Substitutions in a nanobody against the acyl carrier protein of Pseudoramibacter alactolyticus

The nanobody covered an acidic face of this acyl carrier protein, made up of helical surfaces and their adjoining loops. All structures and outcomes here were computed, and none was checked by experiment.

Target sequence: MDVMERLGDLIGENYNLDHVELREDTRLIEDLHLDSLDMVEMVVEIEDAFDIVIPEEKMEAMENIGDVVGVIEALSGK

Starting nanobody: QVQLVESGGGLVQAGGSLRLSCAASGRTSSLKSVGWFRQAPGKEREIVGAIRFRIDSTYYADSVRGRVTISRDYAQNTVYLQMNSLKPEDTAVYYCAAVTKYGGRSGYSEDGYDYWGQGTQVTVSS

The predicted pose of the binder on its target:
Amino acid sequence: MDVMERLGDLIGENYNLDHVELREDTRLIEDLHLDSLDMVEMVVEIEDAFDIVIPEEKMEAMENIGDVVGVIEALSGK
Amino acid sequence: QVQLVESGGGLVQAGGSLRLSCAASGRTSSLKSVGWFRQAPGKEREIVGAIRFRIDSTYYADSVRGRVTISRDYAQNTVYLQMNSLKPEDTAVYYCAAVTKYGGRSGYSEDGYDYWGQGTQVTVSS
């Protein structure tokens, strides 16, 4: 299962997506409406699911789903 | 799928303390957060505080600043609201509420919670 598919499953398990389609250009704040605590919690869920550690500067730079996929791929070696 | 039952309400003198309990049952492994709300007669239901389990983050409304503490007993699937220095203005029905998915709403409004208890009355006499 590729990273995008696994990430989509993870997000769907933890966040209500009735109002949004998950695409690489889907924005975390503007489209998913994640606040700062939601972002921290999403990162924790990703770290656990993919067995990685996301540095704070990478977390702060993530703006859309594609950014998240890129960070996961870089840190997990895919 | 999750049931919530509040307990611990009652009559207390101003300046006193009270601990409310929110016992969760059912599919509790999916719970993300529990919030405490209250509704005084003639007023809208308002957040008192909340806890996010995954990151152990707590939130408290300004109206109860410094007077309440939320804690969790994982073994008993129970969340507590410890209230101190109670005032007559704290008189209300208190509800616990829970969510299993975050919905993209302001995180502490009642619209963000899917499961609700029936409430427990707290009355603070002067």

Numbering runs sequentially along each chain, with no antibody scheme. At the start, the binder's Lys32 in CDR1 reached target Asn14 and Glu45. From CDR2, Arg52, Arg54 and Ile55 met the stretch from Asp35 to Asp48, while Lys101 and Tyr102 of CDR3 lay along Gly12 to Asn16. Each new design was compared with the working design, the best so far. Every substitution below is in the binder.

1. Lys101→Asn ranked far lower than the starting design. The lysine had hydrogen-bonded to the backbone of target Gly12 and packed against Glu13, Asn14 and Tyr15. With asparagine, no reliable complex was predicted, perhaps because a short polar side chain could not cover that stretch.

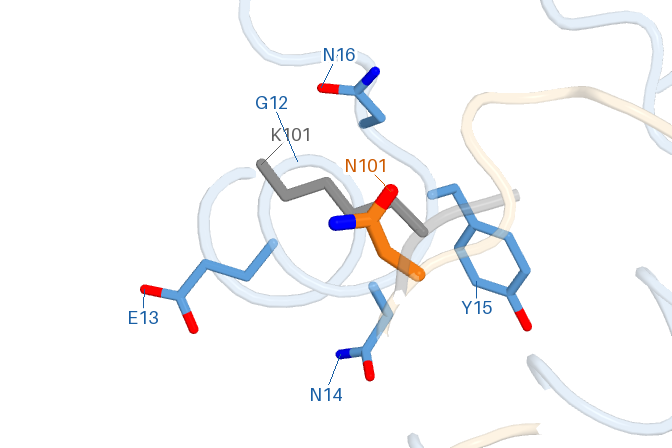
Lys101→Asn beside target Gly12 to Asn16, with the old side chain gray, the new one orange and target residues blue. Dashes in these pictures mark polar contacts in a single prediction; the description keeps to bonds found in a majority of the models.

2. Arg54→Asn/Lys101→Gly was a much poorer predicted binder. Arg54 had formed salt bridges with target Glu45 and Asp48, which asparagine has no charge to replace, and glycine removed the side chain lying along Glu13 to Tyr15. The binder could not be placed with confidence, and the two effects could not be separated.

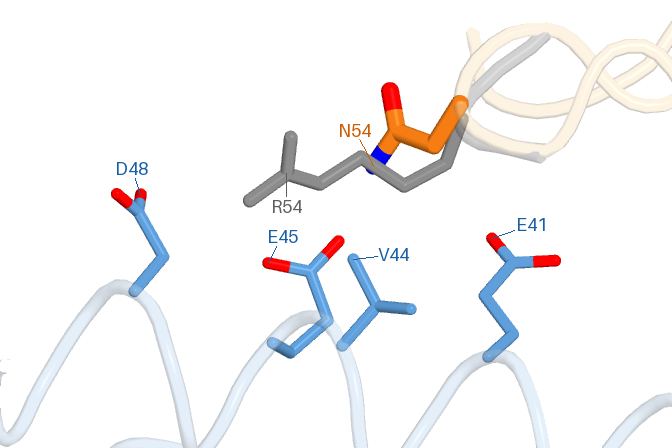
Arg54→Asn, laid onto the earlier pose, near target Glu41, Val44, Glu45 and Asp48.

3. Tyr102→Phe outperformed the starting design in silico and became the working design. Removing the hydroxyl cost a hydrogen bond to target Glu41, but the ring still packed against Tyr15 and Glu41, and the backbone still bonded to Asn14 and Asn16. The hydroxyl seemed dispensable, though the contacts did not explain the gain.

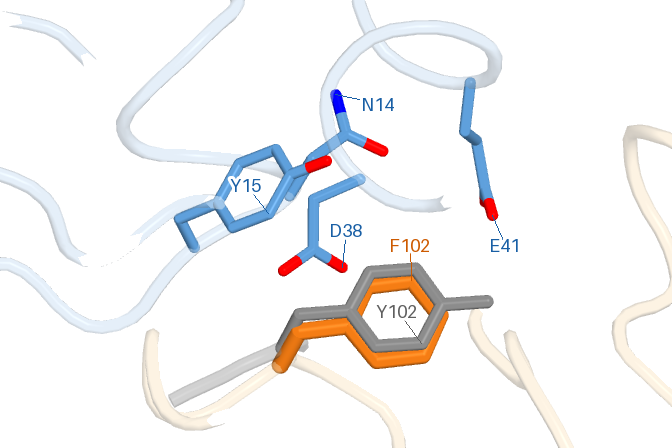
Tyr102→Phe with target Asn14, Tyr15, Asp38 and Glu41.

4. Lys101→Ile was expected to hurt badly. The lysine's contacts with target Gly12 to Tyr15 gave way to an uncertain placement of the whole binder. Isoleucine branches right next to the backbone, which may have fitted poorly where a flexible chain had lain.

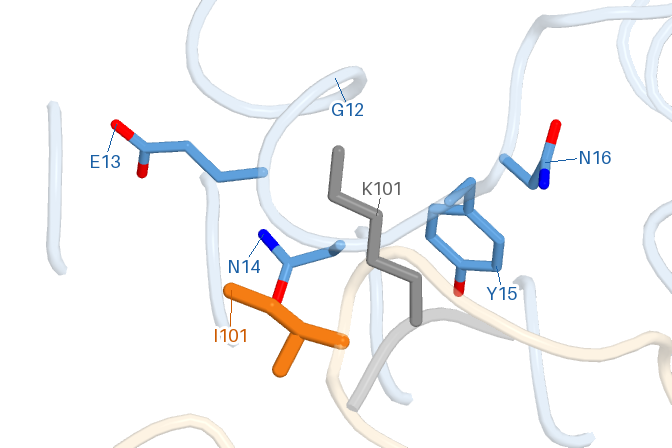
Lys101→Ile, laid onto the earlier pose, along target Gly12 to Asn16.

5. Phe102→Leu/Gly103→Lys was predicted to bind more tightly, and both substitutions were carried forward. Leucine kept the backbone bonds and the packing on target Tyr15 but lost Glu41. Lys103 only grazed Asn16, as glycine had, while Lys101 gained packing there. Extra positive charge may have suited the acidic target, but this comparison could credit neither substitution alone.

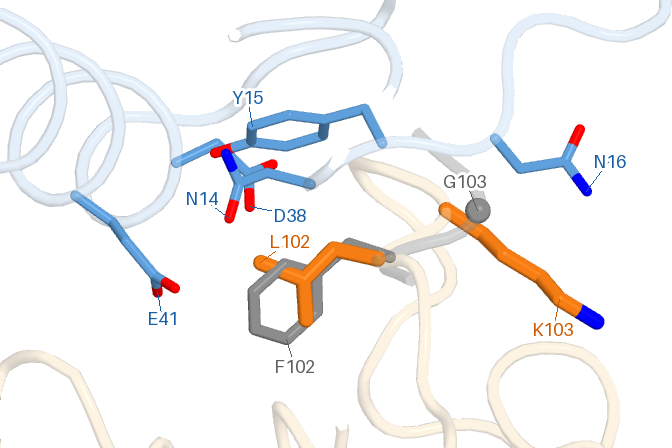
Phe102→Leu/Gly103→Lys near target Asn14, Tyr15, Asn16, Asp38 and Glu41.

6. Lys101→Ile, now in the new working design, ranked far lower. This time a complex could be modelled: isoleucine touched target Tyr15 and Asn16 but lost the Gly12 hydrogen bond and the packing on Glu13 and Asn14. A new contact between binder Ile55 and target Val40 did not compensate.

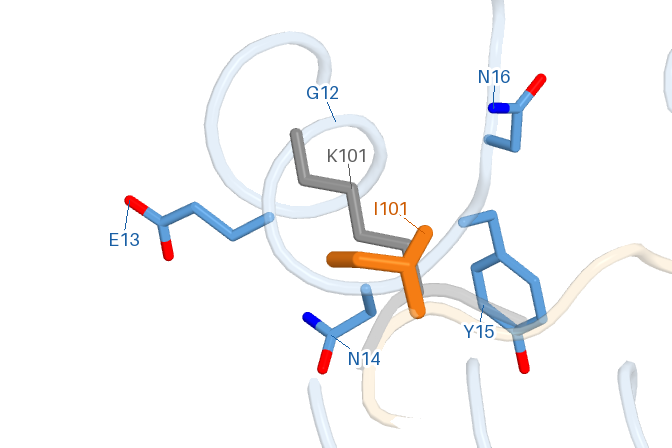
Lys101→Ile against target Gly12 to Asn16.

7. With Lys101→Tyr, the design underperformed by a wide margin in silico. Tyrosine still packed on target Glu13, Asn14 and Tyr15, but lost the Gly12 bond and the Asn16 contact. Covering those residues was not enough, and the rigid ring may have been the wrong shape.

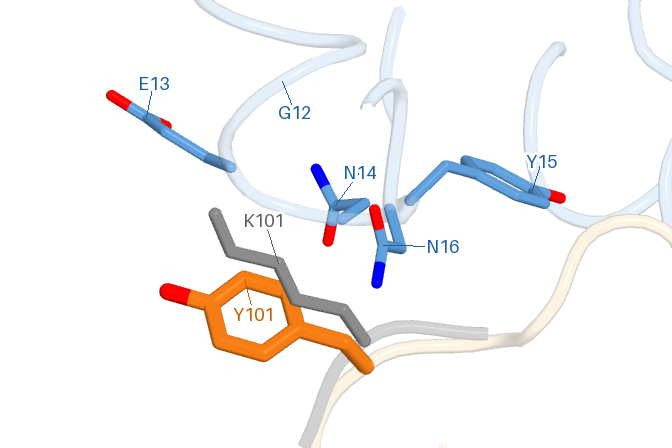
Lys101→Tyr beside target Gly12 to Asn16.

8. Lys32→Ser was predicted to bind much more weakly. This CDR1 lysine had both hydrogen-bonded to and packed against target Asn14. Serine was probably too short to do either, and no dependable binding arrangement emerged.

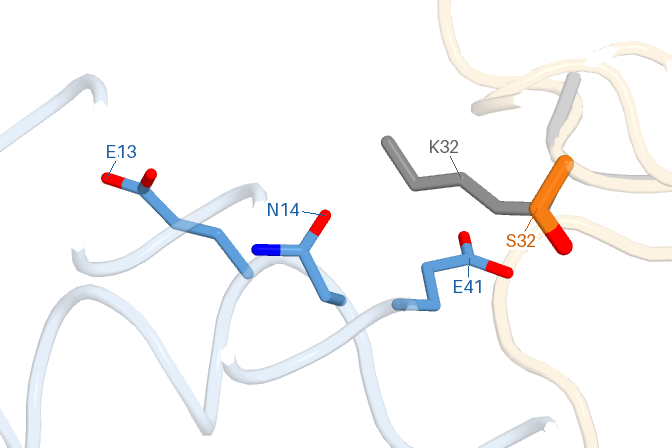
Lys32→Ser, laid onto the earlier pose, near target Glu13, Asn14 and Glu41.

9. Lys32→Arg ranked far below the working design. Arginine kept the positive charge and a hydrogen bond to target Asn14 but no longer packed against it, although binder Leu102 gained contact with Glu41. Together with the serine result, this suggested that lysine's length and slender shape mattered beyond its charge.

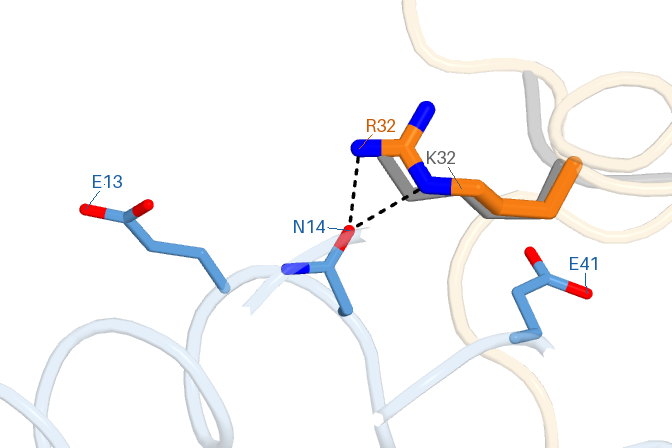
Lys32→Arg with target Glu13, Asn14 and Glu41.

10. Arg52→Asn gave a much poorer predicted binder. The CDR2 arginine had packed on target Leu37 and Asp38 and formed salt bridges with Asp38 and Glu41. Asparagine offers neither the reach nor the charge for those carboxylates, a likely reason why no trustworthy complex was obtained.

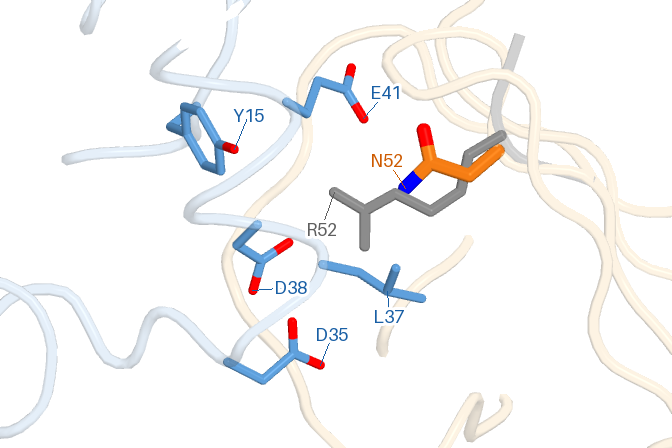
Arg52→Asn, laid onto the earlier pose, near target Asp35, Leu37, Asp38 and Glu41.

11. Ile55→Arg was expected to hurt severely. Isoleucine had packed against target Glu41, and with arginine the binder's position became uncertain. A nearby acid did not guarantee a useful salt bridge: the long cation may have crowded binder Arg52 and Arg54, which already met Glu41.

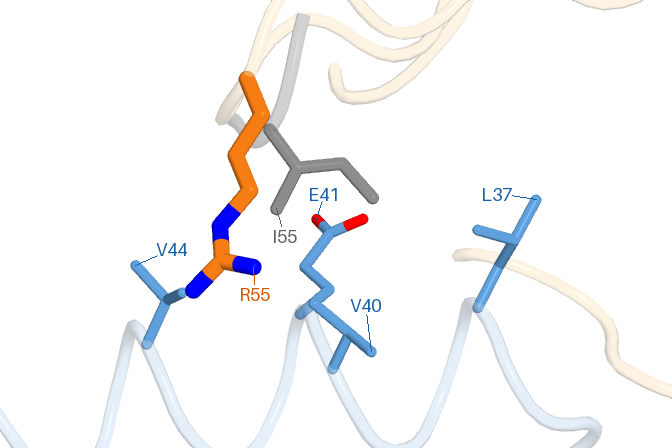
Ile55→Arg, laid onto the earlier pose, facing target Leu37, Val40, Glu41 and Val44.

12. Arg105→Glu ranked about level with the working design and was not kept. Both residues at this CDR3 position packed on target His33 and bonded to it backbone to backbone, while binder Arg52 lost its packing on Asp38. The contacts at 105 needed no particular charge, which probably explained the tolerance.

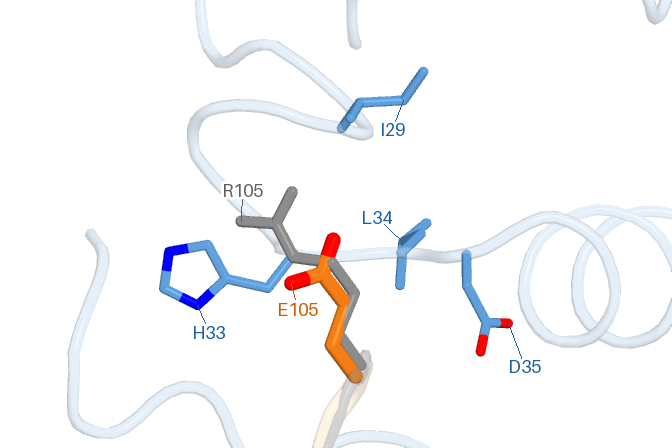
Arg105→Glu near target Ile29, His33, Leu34 and Asp35.

13. Arg54→Met underperformed heavily in silico. Methionine preserved the packing on target Glu41, Val44 and Glu45, and binder Ile55 gained Leu37, but the salt bridges to Glu45 and Asp48 disappeared. Losing so much with the packing intact pointed to charge as the arginine's main contribution.

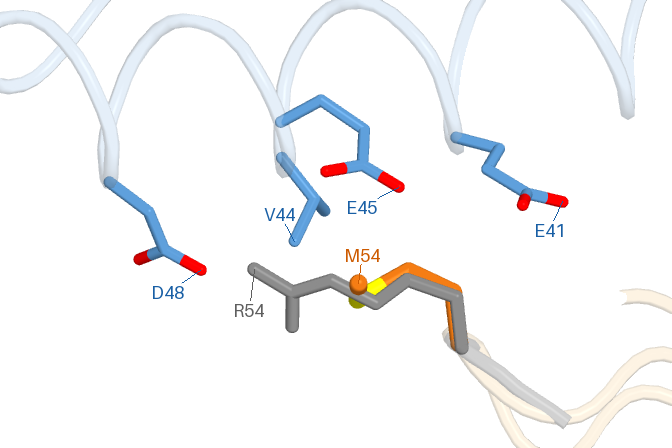
Arg54→Met against target Glu41, Val44, Glu45 and Asp48.

14. Arg52→Ile/Lys101→Tyr ranked far lower. Isoleucine could not replace the salt bridges to target Asp38 and Glu41, and tyrosine displaced the lysine bonded to Gly12. No convincing complex was predicted. Since Lys101→Tyr had already been costly alone, the isoleucine's share remained unknown.

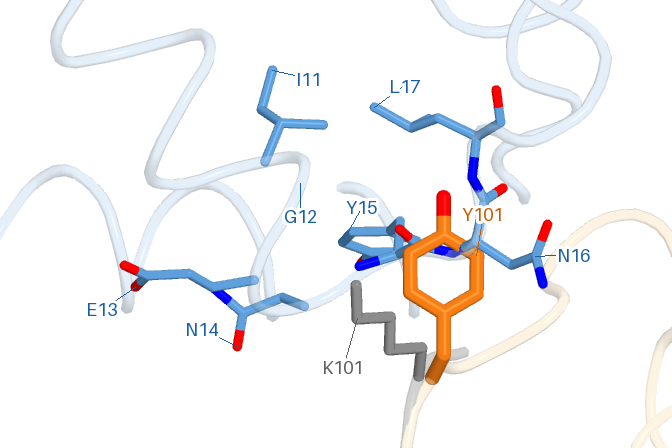
Lys101→Tyr, laid onto the earlier pose, along target Ile11 to Leu17.

15. Leu102→Tyr was a better predicted binder and became the working design. The ring restored packing on target Glu41, and the hydroxyl restored the hydrogen bond. Binder Ile55 also gained Val40 and Val44, and Arg105 gained a hydrogen bond to His33. Only Lys103 now differed from the start, so it appeared beneficial despite its scant contact. Phenylalanine was never tested beside it.

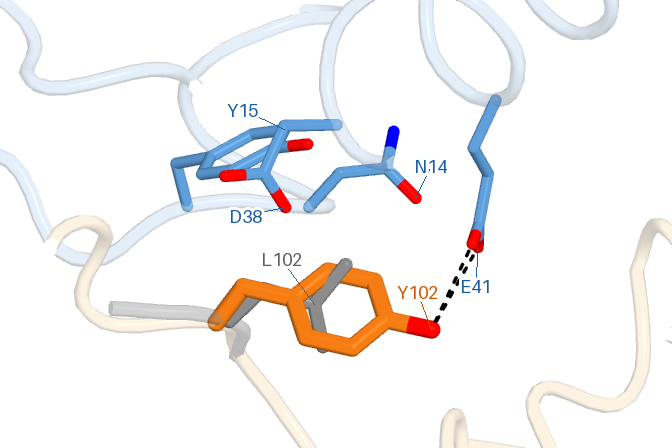
Leu102→Tyr with target Asn14, Tyr15, Asp38 and Glu41.

16. Gly104→Phe was predicted to bind more tightly and was carried forward. Glycine had merely brushed target Leu32, His33 and Asp38, whereas the ring packed against Tyr15, Leu17, Val20, Leu32 and Leu34. Burying this hydrophobic patch probably drove the gain. Binder Arg52 regained a salt bridge to Asp35, Arg105 traded its His33 hydrogen bonds for one to the Asp31 backbone, and Tyr108 lost contact with Leu37.

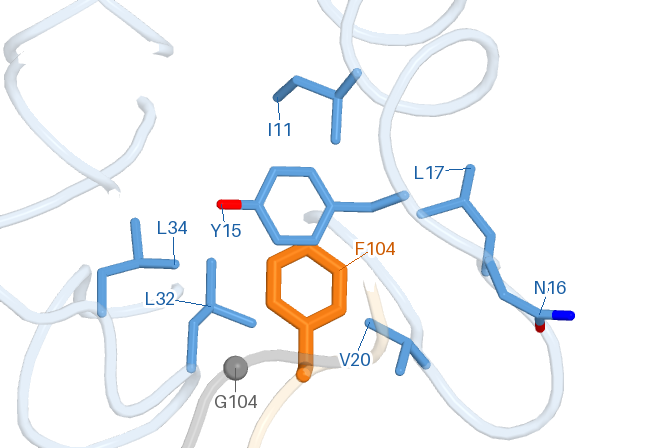
Gly104→Phe among target Tyr15, Leu17, Val20, Leu32 and Leu34.

17. Tyr102→Asn ranked much lower. Asparagine kept the backbone bonds, the contact with target Tyr15 and even a hydrogen bond to Glu41. However, it lost the packing on Glu41, and binder Phe104 lost Leu17. Since phenylalanine and leucine had both served here, nonpolar bulk seemed to matter more than the side-chain hydrogen bond.

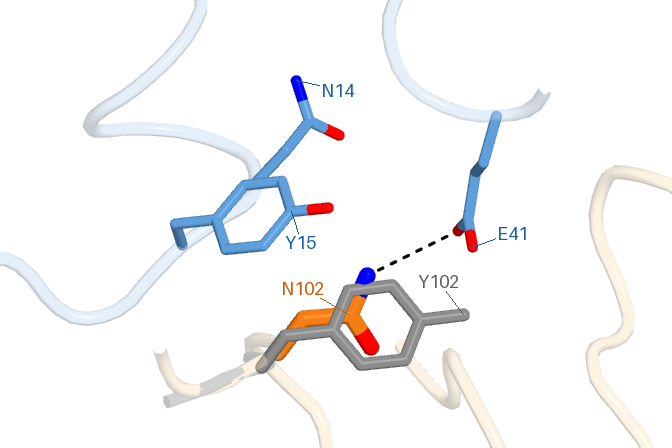
Tyr102→Asn beside target Asn14, Tyr15 and Glu41.

18. Lys101→Leu made little predicted difference, and lysine was retained. Leucine lost the hydrogen bond to target Gly12 but packed on Glu13, Asn14 and Tyr15, so neither that bond nor the charge was essential here. Tyrosine had touched the same residues and fared far worse. The contacts did not explain this difference, which might reflect shape or the changed CDR3 around it.

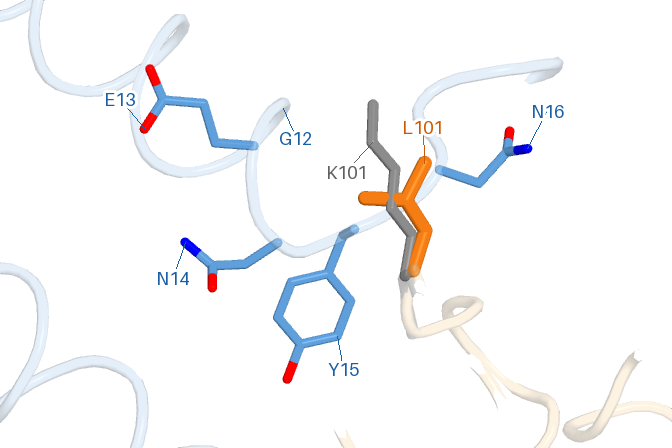
Lys101→Leu along target Gly12 to Asn16.

19. Arg105→Leu was a poorer predicted binder and was dropped. Leucine still packed on target His33 but lost the hydrogen bond to the Asp31 backbone, and binder Arg52 lost its salt bridge to Asp35. Both contacts had appeared with Phe104, which may explain why replacing this arginine with glutamate had been harmless earlier.

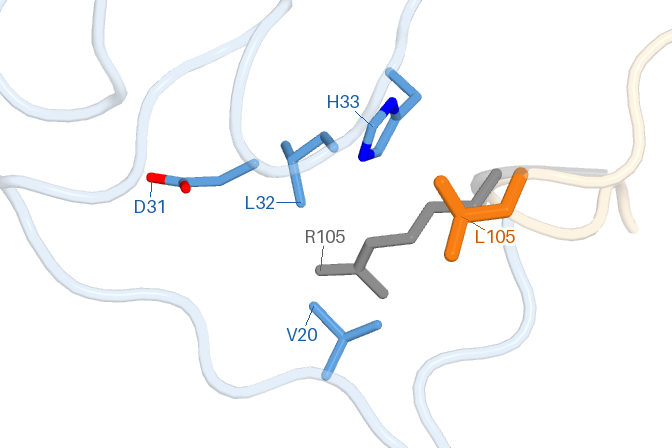
Arg105→Leu near target Val20, Asp31, Leu32 and His33.

The best design overall was design 16, which amounted to Gly103→Lys/Gly104→Phe. It ranked far higher than the start, with a confidently predicted interface.

Final nanobody: QVQLVESGGGLVQAGGSLRLSCAASGRTSSLKSVGWFRQAPGKEREIVGAIRFRIDSTYYADSVRGRVTISRDYAQNTVYLQMNSLKPEDTAVYYCAAVTKYKFRSGYSEDGYDYWGQGTQVTVSS

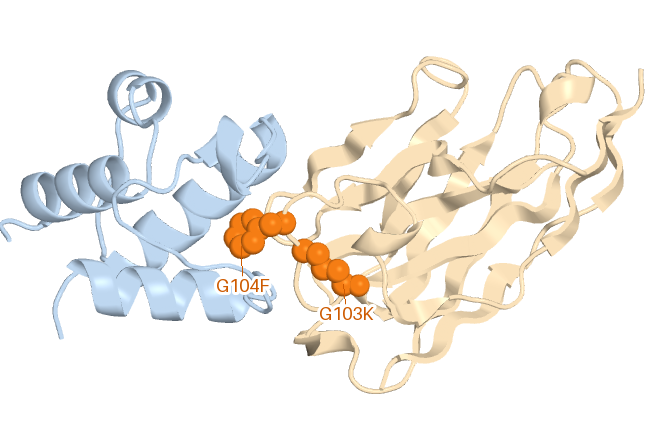
The whole final complex, with the target pale blue, the binder pale orange and side chains that differ from the start as orange spheres.

Against this target, the predictions favored positive charges placed on the acidic surface, with nonpolar packing alongside. Binder Arg52 paired with target Asp35, Asp38 and Glu41, Arg54 with Glu45 and Asp48, and Lys32 with Asn14 and Glu45. Ile55 supplied compact packing on Val40, Glu41 and Val44. In CDR3, they favored lysine or, in the final setting, leucine at 101, and a bulky residue such as tyrosine at 102 with its backbone bonded to Asn14 and Asn16. They also favored lysine at 103, phenylalanine at 104 on the hydrophobic patch, and arginine at 105 reaching the Asp31 backbone. The changes they disfavored were removing the charge at 52 or 54, serine or arginine at 32, arginine at 55, asparagine, isoleucine or tyrosine at 101, asparagine at 102, and leucine at 105.